Researcher: The target is a DUF1801 domain-containing protein from Mycobacteriaceae.

Target sequence: MGDVDHYIESLPSGDERAELVRVHRLICTRVDDVGQATSYGMPCYTYRGRPVAAVIVRKKHIAWYPYSGRVLSELADRLDGHPSSPGCLRFTVDTPLSAELVSQLLAIRMRQIEDAQNDLGSPT

Starting binder: SDEDDIELFKKILPKVKKEHKDYRNPLEIYDAFMDFVYVFNDIYGNSKKLEKKLKKIAEKEIKKFLKKLNQ

Predicted structure:
Amino acid sequence: MGDVDHYIESLPSGDERAELVRVHRLICTRVDDVGQATSYGMPCYTYRGRPVAAVIVRKKHIAWYPYSGRVLSELADRLDGHPSSPGCLRFTVDTPLSAELVSQLLAIRMRQIEDAQNDLGSPT
Amino acid sequence: SDEDDIELFKKILPKVKKEHKDYRNPLEIYDAFMDFVYVFNDIYGNSKKLEKKLKKIAEKEIKKFLKKLNQ
């Protein structure tokens, strides 16, 4: 059982846990060989050994942490009106992240990880 | 206070450096340290004034990190 699995199971039964399960499934079906780890003290999903997203219930919202300020800036006005800062996209059970937006967030971050690893070249 | 948040940031920062010890790509290193500033500010500080101060601290650490890679 990974760090994200433990986190979701720690949440009380209810609408926020159900939303976390929904988003969990979206992430796991979209990220090839998805892993789970802890980064910045938060449970996170990984792609190729790099954090790709964390989804954390906060006091007044659910936070999507994209692990790069360039993810949200690349989407700019395509965030469906969800409040954001450079490091966090906020949503709620009543205003959930769409499957399309989740796909876009993941695709941008996965591309960043792929590009960064390709720039290093082959191991020599 | 901002000062208390800065002290906490500096206390956590060594763990962040350790988490990224195997990173080699300069853009990836920059993104990781800057994103930590944004995540920290979202969780603990929640102010643009604090964010600006933390960015300066992170920039110094990025410079040190990149210099070490060139050795």

Modeller: All the structures and shifts in binding here are computed predictions, with no measurement to confirm them.

Researcher: Y38, in the binder's second helix, rests against target G69, P86 and G87. Would Y38W hurt how the binder sticks?

Modeller: Yes, it's predicted to hurt. Tryptophan touches the same residues, so the larger ring finds no new partner, though the contacts don't explain the drop.

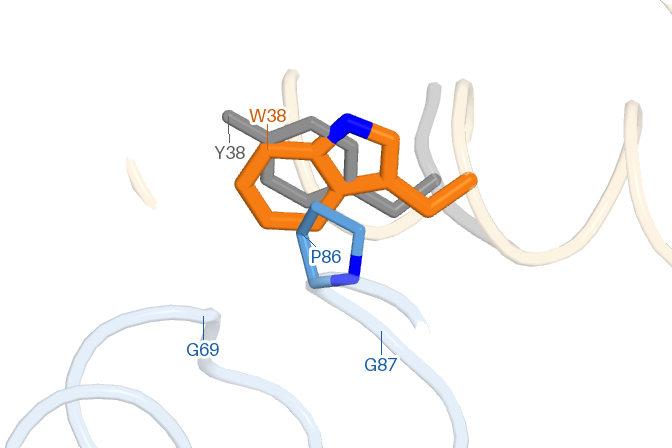
Y38W beside target G69, P86 and G87, with the old side chain gray, the new one orange and the target's residues blue. In every panel, a dashed line is a polar contact in that particular model; the text follows the consensus of the predictions, so the two can differ.

Researcher: Binder E28, on that helix, lies against target A116 and forms a salt bridge with R50. Would E28I be a stronger or weaker candidate?

Modeller: Weaker, the prediction suggests. Isoleucine touches target A116 and D119 but cannot pair with R50, and binder E19 loses its hydrogen bonds to target S39 and Y40. The missing charge probably matters.

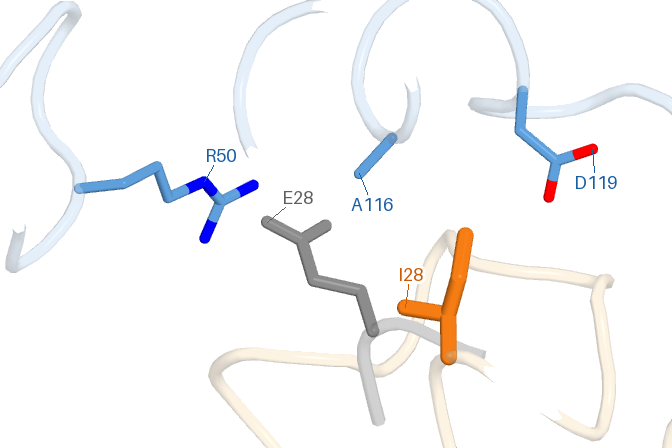
E28I with target R50, A116 and D119.

Researcher: Binder A32, also in the second helix, makes a backbone hydrogen bond to target Y40. Is A32K a gain, a loss or neutral?

Modeller: A large predicted loss. No reliable bound arrangement emerges, so the reason is uncertain, but a long, charged lysine may not fit where alanine sits.

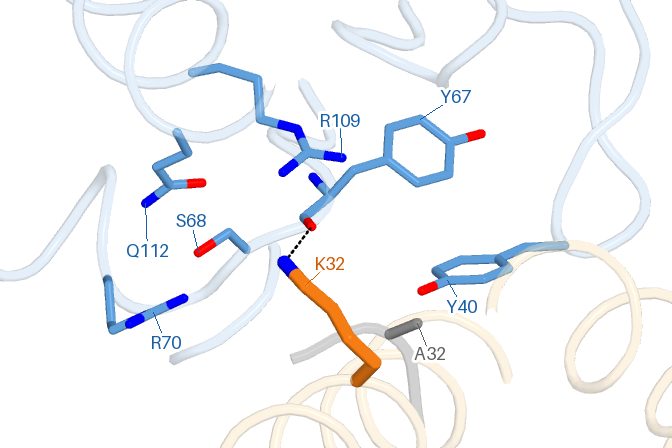
A32K amid target Y40, Y67, S68 and R70.

Researcher: Nearby, binder D35 touches target Y67 and S68, hydrogen-bonding to the S68 backbone, while Y38 meets G69, P86 and G87. Does D35F+Y38W make a weaker binder?

Modeller: No, a stronger one in the prediction, and it becomes the best design so far. F35 gives up the hydrogen bond but nestles against target Y40, M42, Y65, Y67 and G87, while W38 keeps P86 and G87. Since Y38W alone fares worse, the benefit likely comes from phenylalanine covering an aromatic, largely nonpolar patch that suits aspartate poorly.

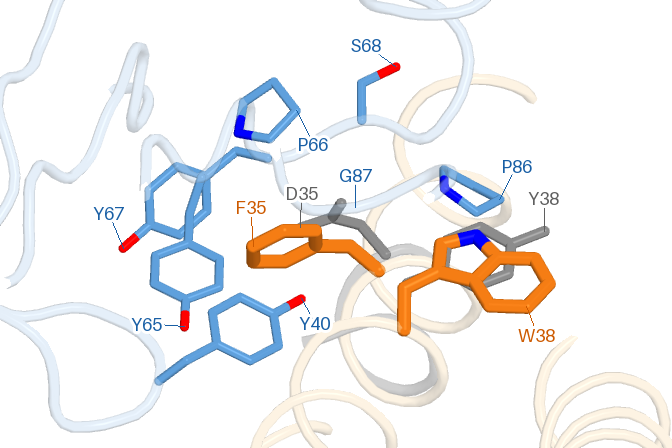
D35F+Y38W with target Y40, Y65, Y67, P86 and G87.

Researcher: Keeping that pair, how would you characterise E19I? The glutamate, in the binder's first helix, touches and hydrogen-bonds to target S39.

Modeller: Severely impaired binding is predicted. Isoleucine makes no lasting contact with the target, and binder H20 loses its hydrogen bond to target Y40. Glutamate's reach and its ability to accept hydrogen bonds both seem useful here.

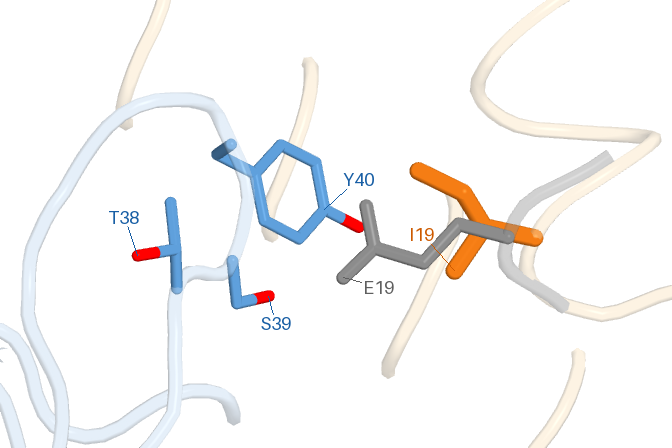
E19I near target T38, S39 and Y40.

Researcher: Besides E19's bond to target S39, binder D31 in the second helix hydrogen-bonds to target S68 and forms a salt bridge with R70. Would E19R+D31S hurt?

Modeller: Yes, it's predicted to hurt badly, and the mutant has no trustworthy placement on the target. Both carboxylates disappear together, so I can't divide the blame.

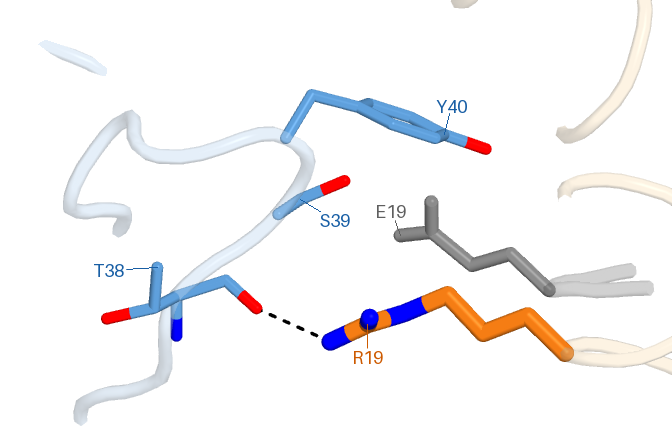
E19R near target T38, S39 and Y40.

Researcher: Would D31S+F36H be stronger or weaker? D31 holds target S68 and R70, and binder F36, on the same helix, leans on target Y40.

Modeller: Much weaker, the model suggests, again without a dependable bound structure. Serine cannot make the salt bridge and histidine is more polar than phenylalanine; either could contribute.

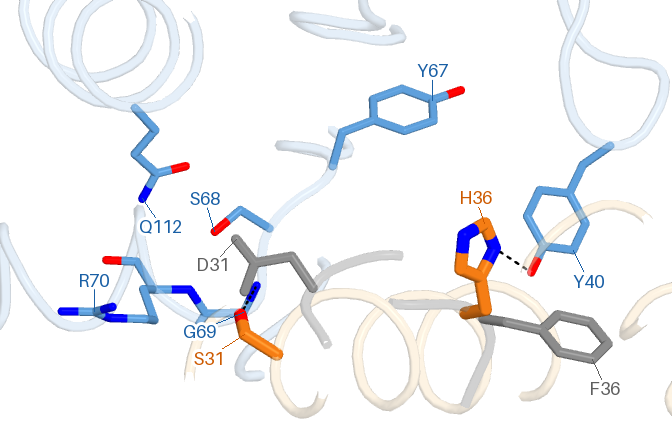
D31S+F36H with target Y40, S68 and R70.

Researcher: Back at binder A32, whose backbone bonds to target Y40, how would you label A32I?

Modeller: A large computed loss. The backbone bond survives, but binder E19 lets go of target S39, and binder H20 loses its bond to Y40. Taken with lysine, this suggests that extra bulk here disturbs how the binder sits.

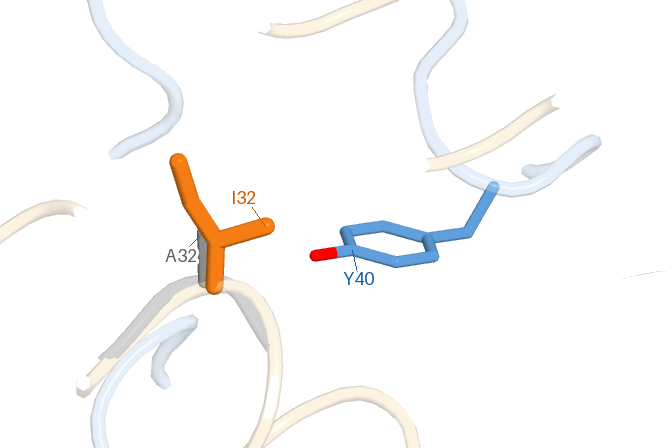
A32I beside target Y40.

Researcher: Does D31A alone, replacing the binder's aspartate that bonds to target S68 and R70, weaken binding?

Modeller: Yes, it's predicted to be far weaker, with no convincing docked arrangement. One change at this position is enough, probably because alanine offers neither a charge nor a side-chain hydrogen bond.

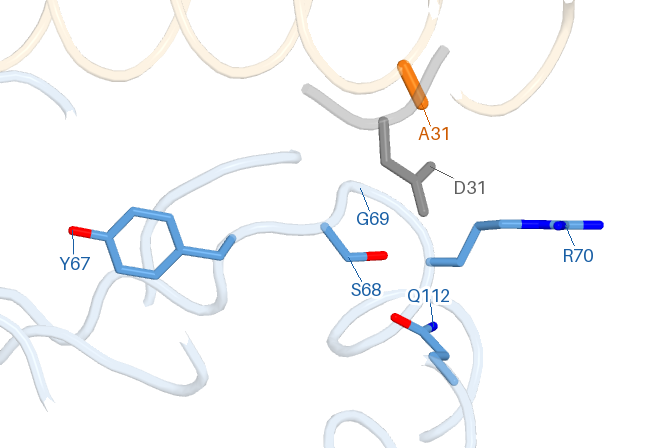
D31A near target S68, G69 and R70.

Researcher: Y23, in the loop between the binder's helices, lies against target R50. Characterise Y23F.

Modeller: Heavily impaired binding, as modelled. Phenylalanine still touches R50, but binder E28 loses its salt bridge to that arginine, and other contacts shift. The tyrosine hydroxyl may help organise this polar corner, although it shows no hydrogen bond to the target.

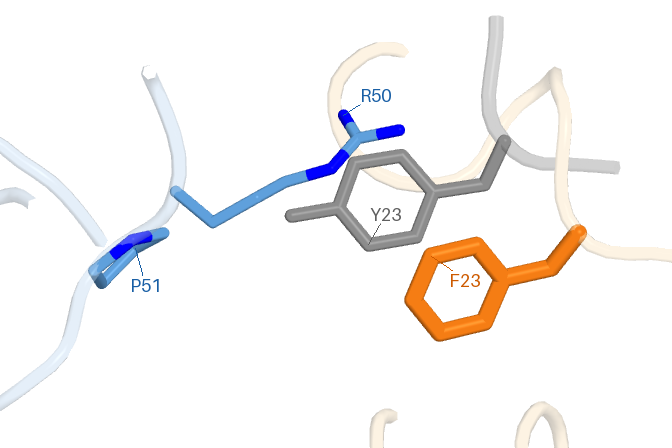
Y23F with target R50 and P51.

Researcher: Would E19Y hurt, given the hydrogen bond from binder E19 to target S39?

Modeller: Yes, a large drop is predicted. Tyrosine reaches S39 but makes no hydrogen bond to it, so contact alone appears a poor substitute for the carboxylate.

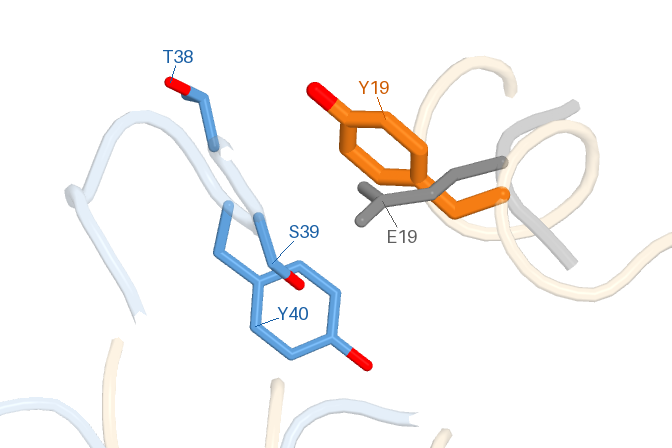
E19Y near target T38, S39 and Y40.

Researcher: Binder D42, further along the second helix, touches target Y65 and C88, hydrogen-bonds to Y65 and forms a salt bridge with R90. Is D42N stronger or weaker?

Modeller: Weaker, by the prediction. Asparagine keeps the Y65 bond and the C88 contact, but the salt bridge goes. The two side chains are nearly the same shape, which points to the charge.

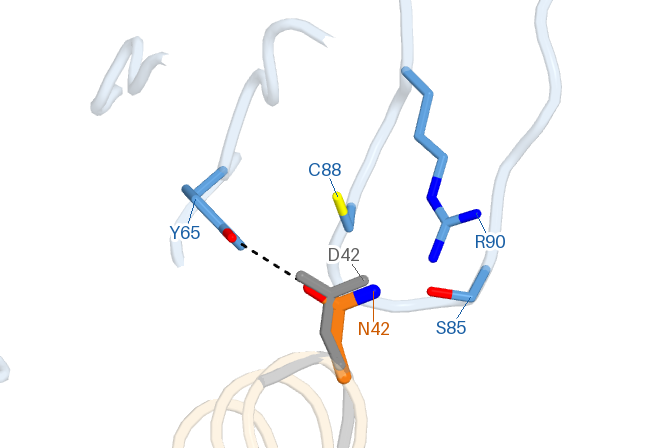
D42N with target Y65, C88 and R90.

Researcher: Is D31L a gain, a loss or neutral? The binder's aspartate there has its hydrogen bond to target S68 and salt bridge to R70.

Modeller: A large predicted loss. Leucine rests against target G69 and R70 but makes neither polar interaction. Every mutant lacking D31 fares badly, suggesting that nonpolar contact cannot replace an acid facing this arginine.

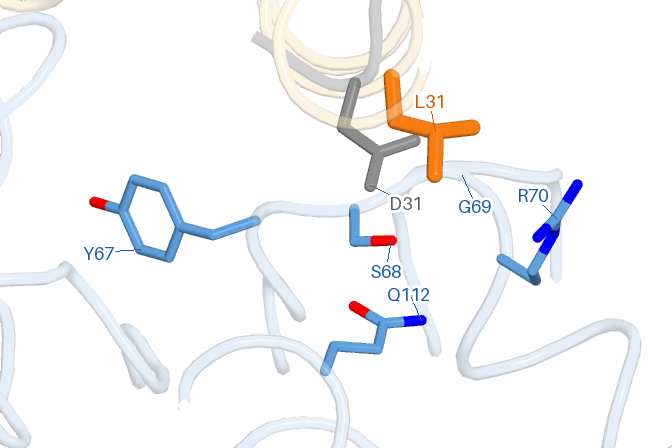
D31L near target S68, G69 and R70.

Researcher: H20, in the binder's first helix, touches and hydrogen-bonds to target Y40. Does H20L make a weaker binder?

Modeller: No, it's predicted to be stronger, and it joins D35F+Y38W in the best design so far. Leucine only grazes Y40. Binder E19 now lies against that tyrosine and F35 adds target P66 and S68, while binder D31 loses S68. The contacts give no clear explanation; leucine's liking for helices may help the binder settle.

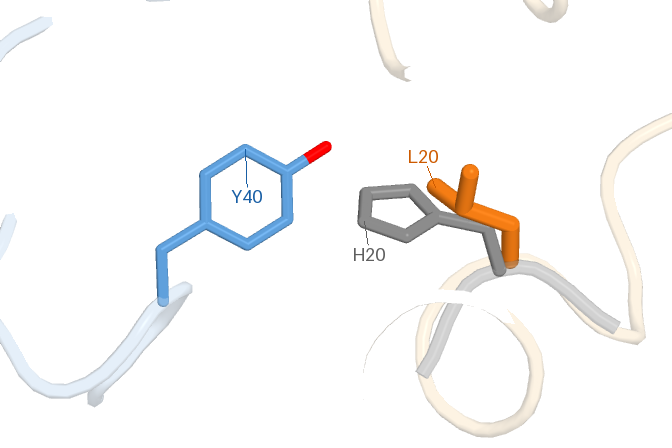
H20L beside target Y40.

Researcher: From that design, characterise V39L. The valine, in the binder's second helix, sits against target M42 and Y65.

Modeller: Improved binding is predicted, making this the best design so far. Leucine keeps both partners and also reaches target Y40. Binder F35 picks up target M42, though contacts such as binder F36 with Y40 and I43 with target R58 drop out. The longer side chain probably fills the nonpolar patch more snugly.

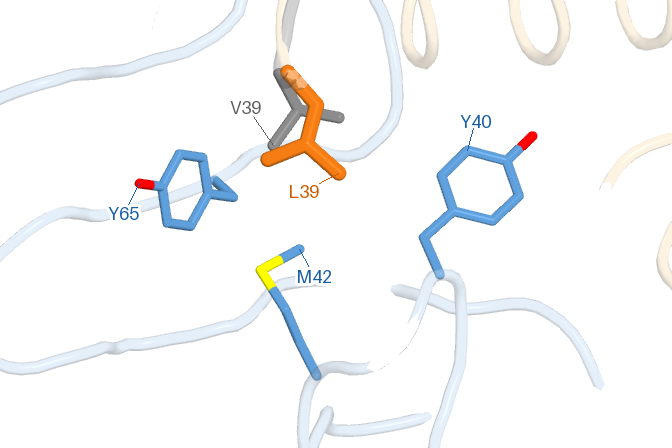
V39L with target Y40, M42 and Y65.

Researcher: With L39 in place, binder W38 lies on target P86 and G87. Would W38D hurt?

Modeller: No, the model shows no real effect, so W38 stays. Aspartate touches only P86, and binder D42 loses its hydrogen bond to target Y65 while a few contacts appear elsewhere. A large ring on this target loop seems dispensable.

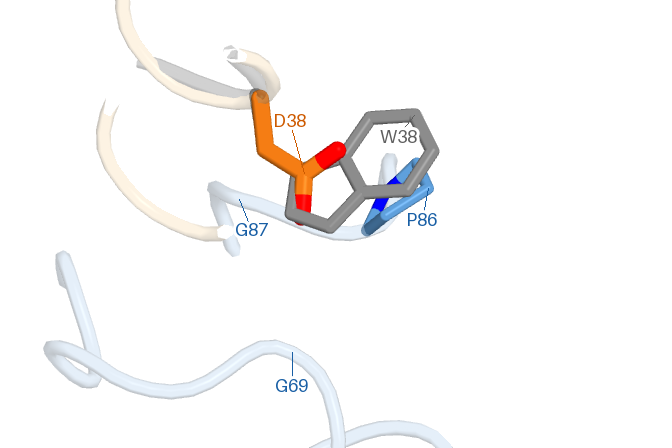
W38D near target G69, P86 and G87.

Researcher: In this design, binder E19 touches target S39 and Y40, hydrogen-bonding to S39 and the Y40 backbone. Would E19Y be stronger or weaker here?

Modeller: Weaker in the prediction, though by less than before. Tyrosine touches both residues but trades those bonds for one to the backbone of target G41. That may soften the loss, yet glutamate still seems the better match.

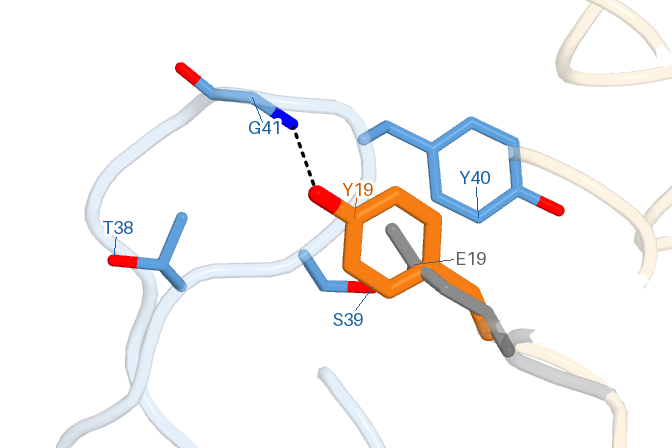
E19Y with target S39, Y40 and G41.

Researcher: Which design is best overall?

Modeller: The one carrying H20L+D35F+Y38W+V39L. It is predicted to bind far better than the starting design, with a confidently modelled interface.

Its sequence: SDEDDIELFKKILPKVKKELKDYRNPLEIYDAFMFFVWLFNDIYGNSKKLEKKLKKIAEKEIKKFLKKLNQ

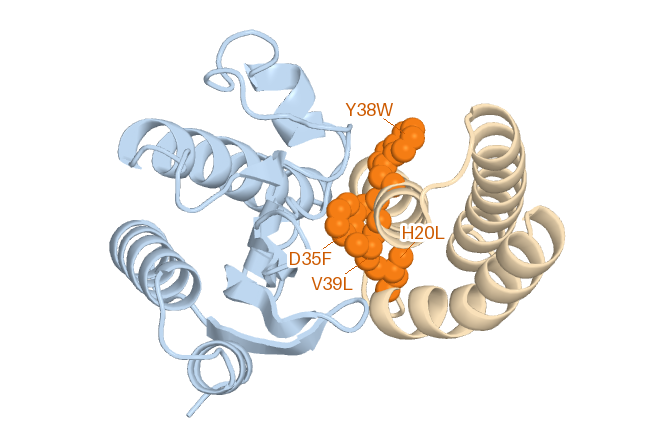
The final complex, with the target pale blue, the binder pale orange and side chains that differ from the start as orange spheres.

Researcher: So what does this target want from a binder?

Modeller: The predictions favor a nonpolar centre ringed by acidic side chains. Phenylalanine at binder position 35 and leucine at 39 cover the patch around target Y40, M42 and Y65, with F35 extending to Y67. Around them, binder E28, D31 and D42 pair with target R50, R70 and R90 respectively, and binder E19 hydrogen-bonds to target S39 and the Y40 backbone.

They also favor a small residue at binder position 32, tyrosine over phenylalanine at 23, and leucine over histidine at 20. Position 38 looks more forgiving, with aspartate doing about as well as tryptophan. They argue against removing any of those acids, even for a lookalike amide or added nonpolar contact, and against crowding position 32.